Client: A tyrosine at the end of a target strand lies between two helices of my minibinder. The target is single-stranded DNA-binding protein from Clostridium.

Target sequence: MNKVYLIGRVTRDLELQHYGTSKRSYIQFTLAVNEYNSATKQDSTNFINVVAFDRKAEILSQYITKGHKLSIQGKIRTGSYFDKNNEKKYTVDIILDDFNFIDNKPNVI

Starting binder: DSEEFDEAMDRLHELIEEEDEANMDEIVELFRRAKRLANKLLATSPDGEEYMRQFRFMMQLARMYLGGKSDEFGRQLNEIENQ

Modelled complex:
């Protein structure tokens, strides 16, 4: 089972992108997930990269702007690459399956 | 050139989504071809930056689905990206 549930805020305005012969839609964004640790009385923020495709990407790009709160569900993907110095770097991304708006939607038709 | 690039993006996504290590050699060859096409389009087309952006996204997608499964594959992708 590979399922992730997150609630957070979009960190910047979203821009719809396209690729391929049929111009499939995609969008990449970062979700700011805040946590409060009651034992240390400290806030922390995790910045999680998310990729969405097709209709989900189209809807997100139309309704979500910087600071909007949403819940997402998806699959976690871990990757790696080698940089200029031949050092291995690790990445974590979420492939979006579904989302819900948490606060008020913008008035956009 | 642009049609060949778009077809490469379609094929790359298809192969990457299969998550099969047996596809890695074909994926690498497609990325080599796509990089040459993207560089040419960057030099000759007003939309050249868009093709390079799509190339980088597909490279990221390959790393997300197949990265970490083979250090050789990862190094090959890095070499192609830096050409």
């Amino acid at each position: 089972m590979n399922k992730v549930y997150l609630i957070g805020r979009v960190t910047r305005d979203l821009e719809l992108q396209h690729y391929g012969t049929s111009k499939r839609s995609y969008i990449q964004f970062t979700l700011a997930v805040n946590e409060y640790n009651s034992a240390t009385k400290q806030d922390s923020t995790n910045f999680i990269n998310v990729v969405a495709f097709d209709r989900k990407a189209e809807i997100l790009s139309q309704y979500i702007t910087k600071g909007h709160k949403l819940s997402i569900q998806g699959k976690i993907r871990t990757g790696s690459y080698f940089d200029k110095n031949n050092e291995k770097k690790y990445t974590v991304d979420i492939i979006l399956d579904d989302f819900n708006f948490i606060d008020n939607k913008p008035n956009v038709i | 050139d642009s049609e060949e690039f778009d077809e490469a993006m379609d094929r790359l996504h298809e192969l990457i989504e299969e998550e099969d290590e047996a596809n890695m050699d074909e994926i690498v060859e497609l990325f080599r071809r796509a990089k040459r096409l993207a560089n040419k389009l960057l030099a000759t087309s007003p939309d050249g930056e868009e093709y390079m952006r799509q190339f980088r996204f597909m490279m990221q997608l390959a790393r997300m689905y197949l990265g970490g499964k083979s250090d050789e594959f990862g190094r090959q992708l890095n070499e192609i990206e830096n050409q």

Consultant: That is Y19, on a site made mostly of strands, with aromatic, polar and charged side chains. Every structure and outcome here is a computed prediction about the interface, not a measurement. Each round is compared with the running best, initially your starting binder.

Client: What happens with binder mutations D10Y, E19D and M64Q?

Consultant: Predicted affinity falls sharply, and no reliable pose emerges. Originally, D10 in helix 1 hydrogen-bonds to target T21, loop residue E19 forms a salt bridge with target R77, and M64 in helix 3 covers target V51, D93 and I95. Losing a carboxylate, shortening another or making a greasy contact polar could each be responsible.

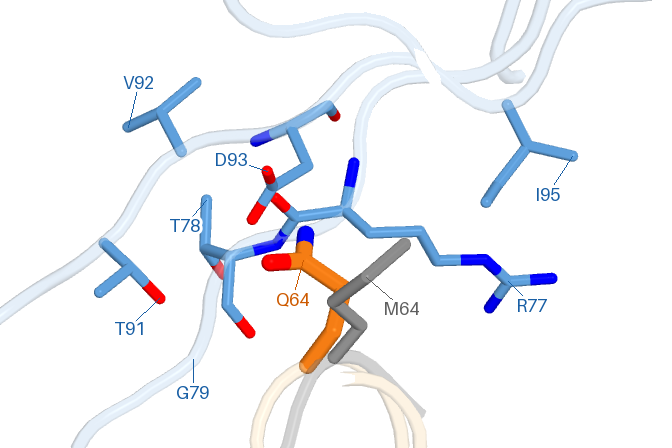
M64Q overlaid on the earlier pose near target R77, D93 and I95, with the old side chain gray, the new orange and target residues blue. Here and below, any dashes link polar atoms that lie close in one sampled model; the text follows the consensus of the predictions, so the two can differ.

Client: And F57H with R75P?

Consultant: The pair ranks far lower, with no dependable placement. F57 in helix 3 nestles among target Y19, Y26, Q28, V51 and F53, a largely nonpolar patch that may suit histidine poorly. R75 touches target F82 and hydrogen-bonds to N86; proline there could also distort helix 4.

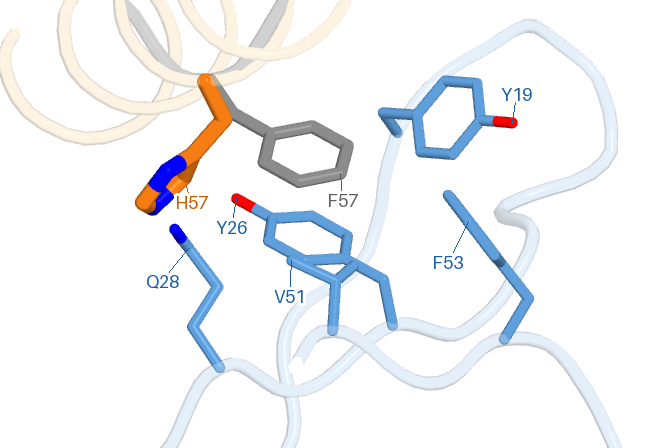
F57H overlaid on the earlier pose, with target Y19, Y26, Q28, V51 and F53.

Client: What about L12I and N78Y?

Consultant: They are predicted to be tolerated, without gain, so neither is kept. Position 12 in helix 1 has no lasting target contact either way. In helix 4, tyrosine extends N78's contact with target F82 to D83 and K84, but the extra surface apparently adds little.

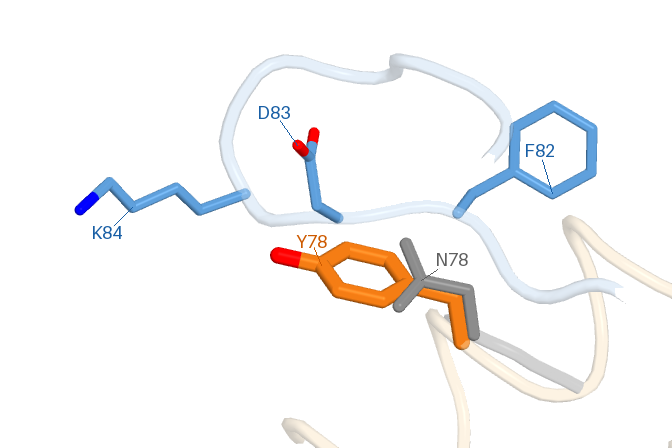
N78Y beside target F82, D83 and K84.

Client: How do E7R and M64L fare?

Consultant: Predicted affinity falls. Position 7 in helix 1 only grazes target T21 with either residue. Leucine at 64 keeps target D93 and reaches R77 but gives up V51 and I95, while binder Q60 gains a hydrogen bond to D93. Unbranched methionine may fit that hydrophobic spot better, though the mutations aren't separated.

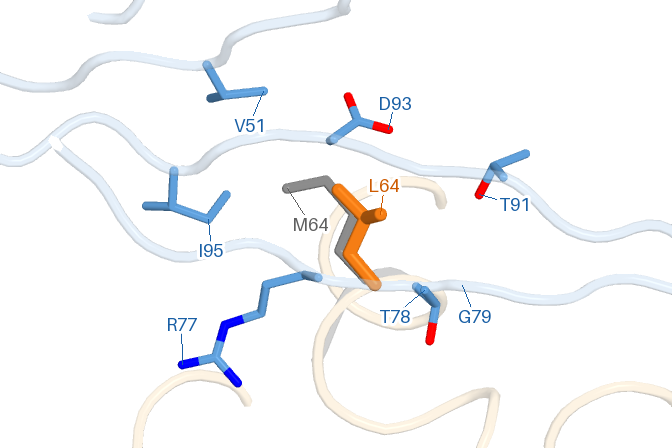
M64L among target V51, R77, D93 and I95.

Client: And Q60K alone?

Consultant: The rank hardly moves, so Q60 stays. Lysine at this helix 3 position retains the hydrogen bond to target Q28, rests against it and adds a salt bridge to D93. The cost of stripping water from the charges may offset that attraction.

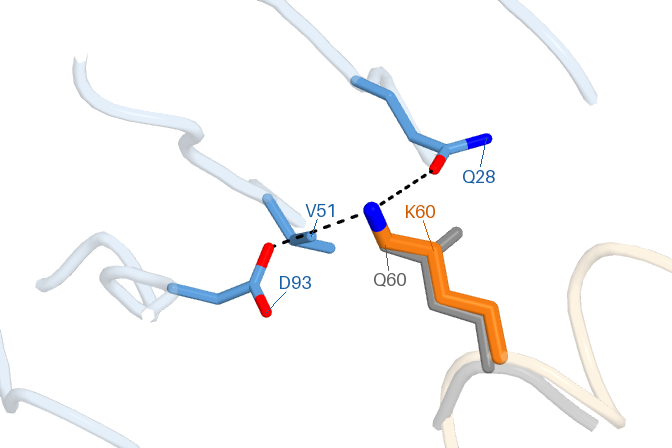
Q60K with target Q28, V51 and D93.

Client: What do E19L, L61E and R63Q do?

Consultant: They are predicted to be severely damaging, leaving the pose uncertain. Leucine cannot replace E19's salt bridge to target R77. In helix 3, glutamate brings charge where L61 meets target F53, and glutamine shortens the side chain lying against target Y81. Any of these could contribute.

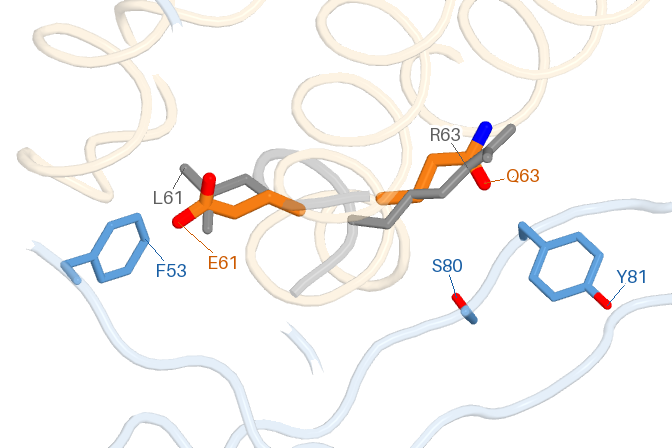
L61E and R63Q overlaid on the earlier pose, with target F53, S80 and Y81.

Client: How about R63Y with G68M?

Consultant: Predicted affinity rises, and this becomes the running best. Tyrosine at 63 keeps target Y81 and adds S80. Further along helix 3, G68 merely brushed target S80, whereas methionine lies against G79, S80 and Y90. Binder M64 loses target I95, but broader coverage of the neighboring strands plausibly outweighs that. The credit belongs to the pair.

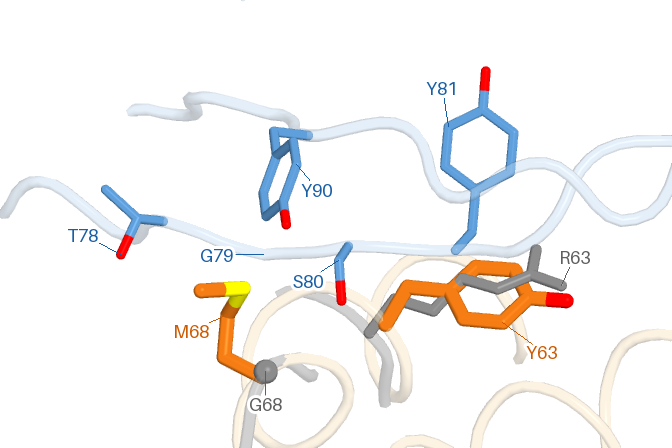
R63Y and G68M with target G79, S80, Y81 and Y90.

Client: What comes of E50Q, Y63F and D71Y?

Consultant: That variant ranks much lower and has no trustworthy pose. E50 in helix 3 only skims target H18, and phenylalanine at 63 removes just a hydroxyl near target S80 and Y81. D71 in helix 4 touches target F82 and pairs with K88, so losing that salt bridge is a plausible, unproven cause.

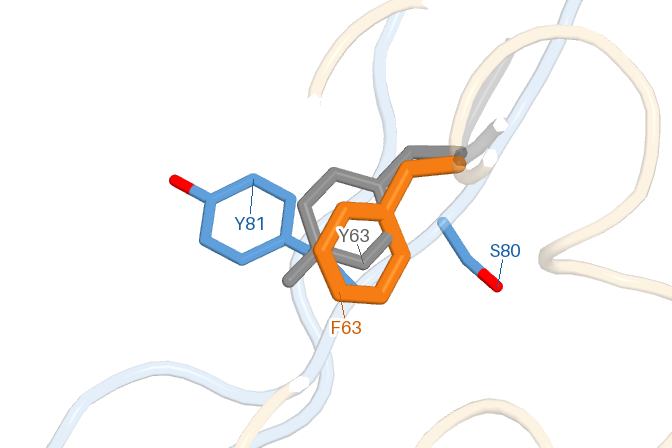
Y63F beside target S80 and Y81.

Client: And D10I, E19N and E50K?

Consultant: Together they are predicted to be damaging. Isoleucine at 10 still touches target G20 but forfeits the hydrogen bonds to T21. Asparagine at 19 scarcely reaches target R77, and lysine at 50 finds no regular partner. Binder D6 picks up a hydrogen bond to T21 but loses its salt bridge to target K23. The lost polar pairings probably matter.

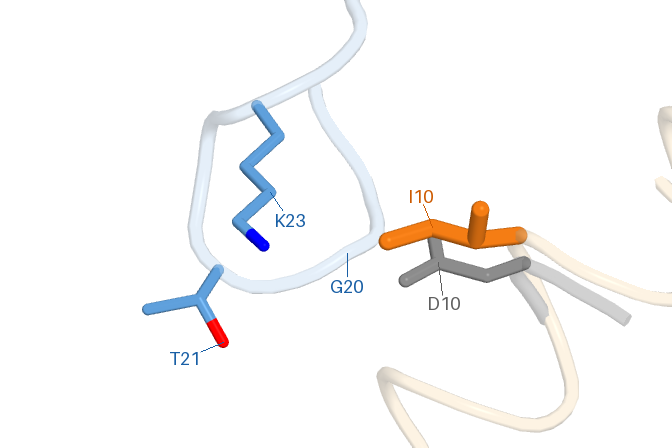
D10I near target G20, T21 and K23.

Client: What does H13G do?

Consultant: It is predicted to be advantageous and joins the running best. H13 in helix 1 hydrogen-bonded to target Y19 and leaned on Y19 and F53; glycine hardly meets Y19. However, binder E17 gains a salt bridge to target R24, although D6 loses its own to K23. Removing bulk may let neighboring residues settle more favorably.

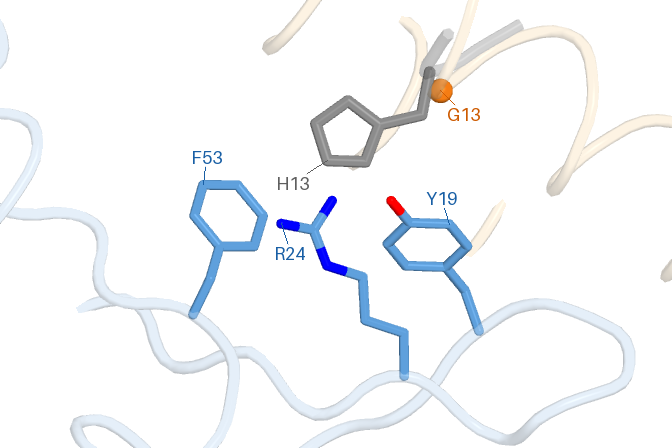
H13G with target Y19, R24 and F53.

Client: What about D6G, G74L and N78K?

Consultant: This variant ranks higher and becomes the running best. In helix 1, glycine trades D6's contact with target G20 and T21 for a backbone-to-backbone hydrogen bond with T21, while binder D10 gains hydrogen bonds to target S22. In helix 4, G74 only grazed target F82; leucine covers S80, Y81 and F82. Lysine at 78 keeps asparagine's contacts with target F82 and the D83 backbone, adding a hydrogen bond to N86. A closer fit at both edges seems likely, but the shares are unknown.

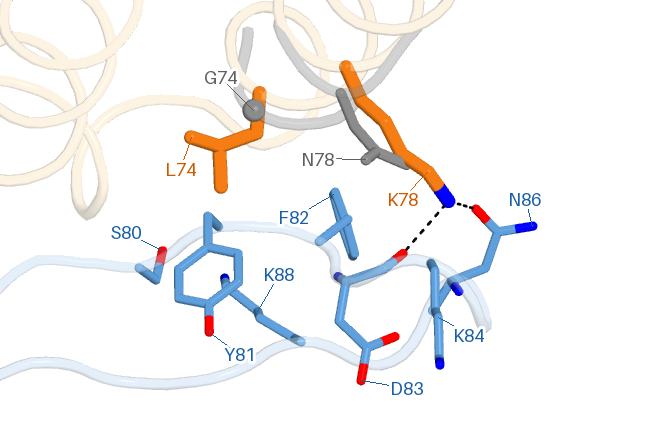
N78K and G74L with target S80, Y81, F82, D83 and N86.

Client: And F57M by itself?

Consultant: Predicted affinity falls. Methionine holds on to target Y19 and Y26 but loses Q28, V51 and F53. Being hydrophobic is apparently insufficient; phenylalanine's broad, flat ring seems to span this patch better.

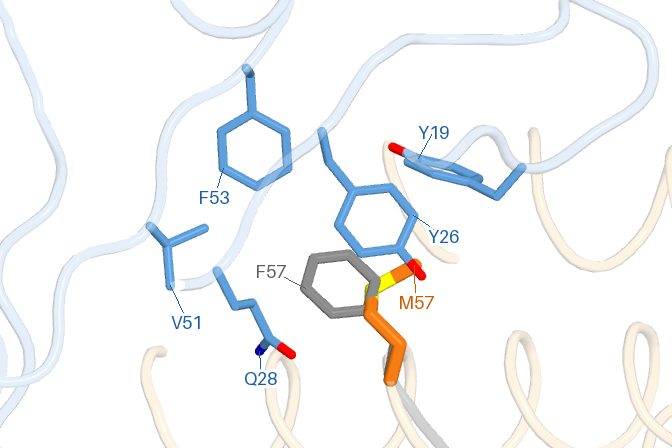
F57M among target Y19, Y26, Q28, V51 and F53.

Client: How do D10T, M64W and K78M fare?

Consultant: They rank far lower. Threonine at 10 still hydrogen-bonds to target T21 but loses G20 and S22. Tryptophan at 64 keeps target V51 and D93, hydrogen-bonds to D93 and exchanges I95 for R77; it may be too bulky. Methionine at 78 retains only target F82, while binder R75 takes over bonding to N86.

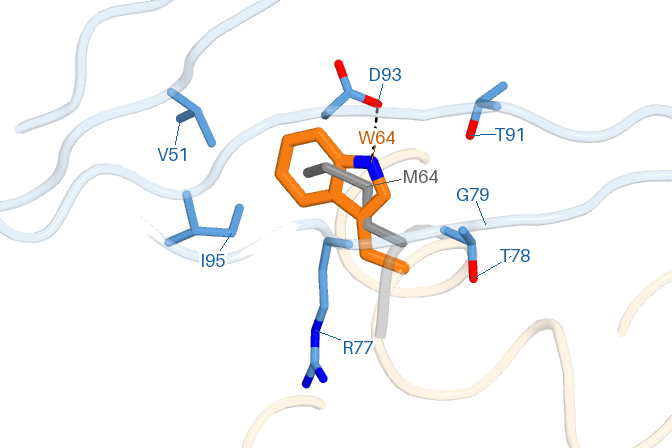
M64W with target V51, R77, D93 and I95.

Client: What happens with E17K, R53I and F57A?

Consultant: Predicted affinity drops steeply, with no convincing pose. Lysine at 17 puts like charge opposite target R24. Isoleucine cannot supply the hydrogen bond that R53, in helix 3, makes to target Q17. Alanine removes the ring at 57. Each is a credible liability.

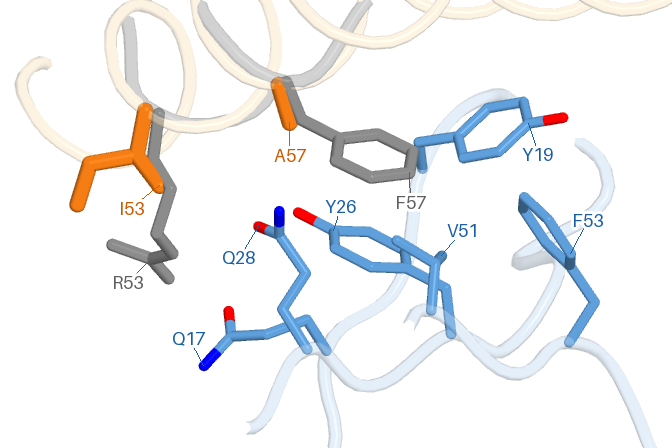
F57A and R53I overlaid on the earlier pose, with target Q17, Y19, Y26 and F53.

Client: And G67E?

Consultant: It is predicted to be damaging. G67 in helix 3 hydrogen-bonds through its backbone to target S80; glutamate bonds to T78 instead. Binder M68 loses target G79 and Y90, and binder L74 loses Y81. This suggests glycine permits a close approach that the larger side chain obstructs.

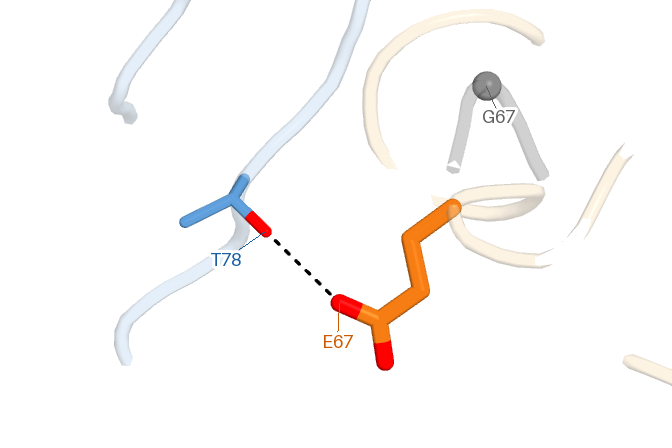
G67E near target T78, with the old binder laid onto the new pose.

Client: What about K78M on its own?

Consultant: It is predicted to be tolerated, ranking about level, and K78 stays. Methionine keeps target F82 but drops the hydrogen bonds to D83 and N86, so those look dispensable. The earlier decline with this mutation therefore points toward D10T, M64W or the combination.

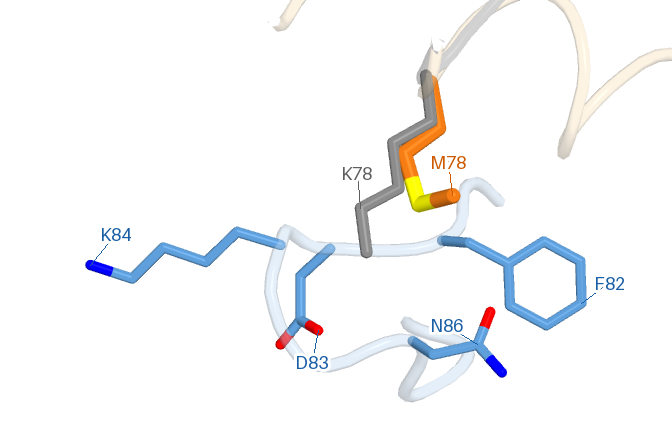
K78M beside target F82, D83, K84 and N86.

Client: What do G6I, F57Y and L74R give?

Consultant: A much lower rank and an unresolved pose. Isoleucine may crowd the binder's backbone contact with target T21. Tyrosine adds a hydroxyl that the patch around 57 may not accommodate, and arginine brings charge where leucine covered target Y81 and F82. Their effects can't be disentangled.

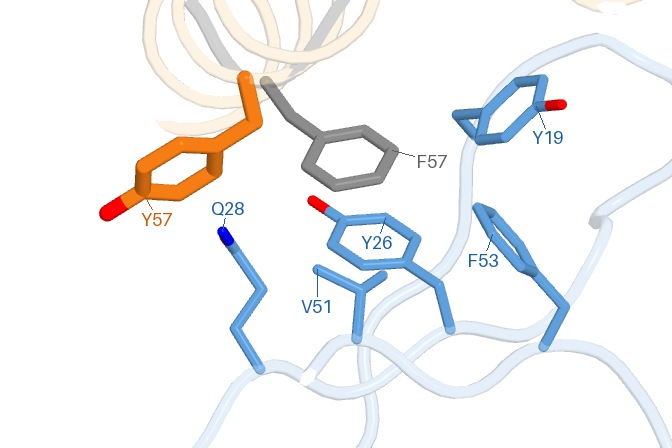
F57Y overlaid on the earlier pose, with target Y19, Y26, Q28, V51 and F53.

Client: And G6E with R53L?

Consultant: Predicted affinity falls heavily, and the binder's placement is unclear. Glutamate adds bulk beside target T21, while leucine removes the hydrogen bond to target Q17. Since earlier designs accommodate aspartate at 6, position 53 is a reasonable suspect, though not isolated.

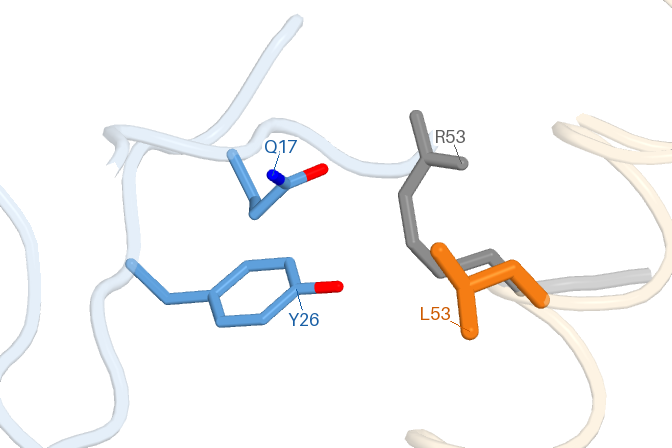
R53L overlaid on the earlier pose, with target Q17 and Y26.

Client: How about F57I and K78G?

Consultant: The pair ranks lower. Isoleucine touches target Q17, Y19 and Y26 but, like methionine, misses Q28, V51 and F53. Glycine at 78 has no sustained contact, even with target F82. Binder G6 and D10 also lose hydrogen bonds to target T21 and S22, respectively. Thinner aromatic coverage may explain the decline.

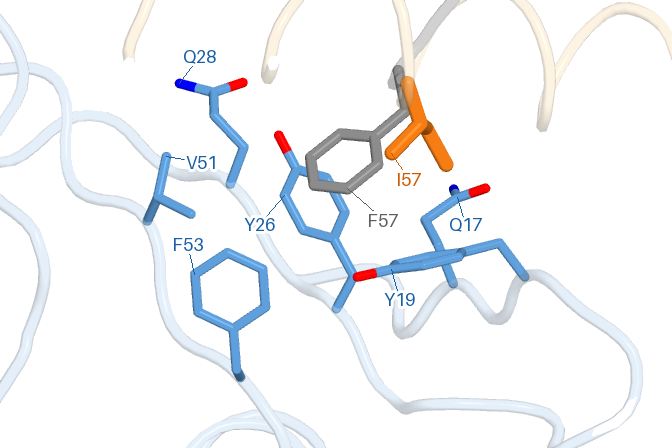
F57I with target Q17, Y19, Y26, V51 and F53.

Client: Which design is best overall?

Consultant: The one carrying D6G, H13G, R63Y, G68M, G74L and N78K. It ranks far higher than the start, with a confidently predicted interface.

Final binder: DSEEFGEAMDRLGELIEEEDEANMDEIVELFRRAKRLANKLLATSPDGEEYMRQFRFMMQLAYMYLGMKSDEFLRQLKEIENQ

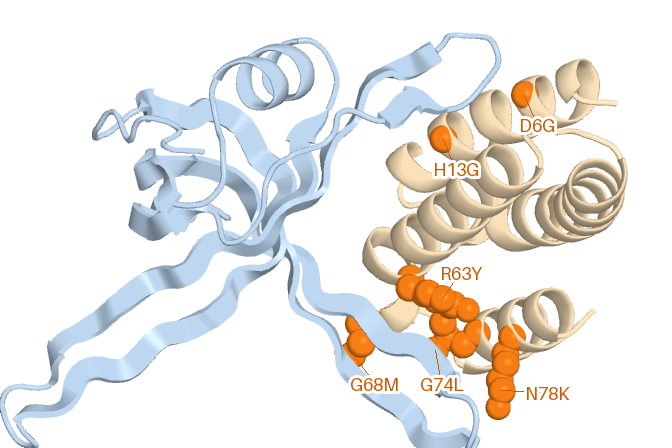
The whole final complex, target pale blue and binder pale orange, with side chains that differ from the start as orange spheres.

Client: So what does this target want?

Consultant: The predictions favor phenylalanine at binder position 57, spanning target Y19 through to F53, with L61 beside it and methionine at 64 over target V51 and I95. They favor Y63, M68 and L74 covering the target's G79 to F82 stretch and Y90. Glycine suits 13 and 67, where space seems tight, and accompanies a gain at 6.

Around that core, they support keeping binder D10 for target T21 and S22, R53 for Q17, and acids at 17, 19 and 71 for target R24, R77 and K88, although that evidence comes from combined mutations. Positions 60 and 78 allow some variation. The predictions argue against replacing the ring at 57, adding bulk at 67, putting charge into hydrophobic contacts, or assuming that an extra polar bond improves binding.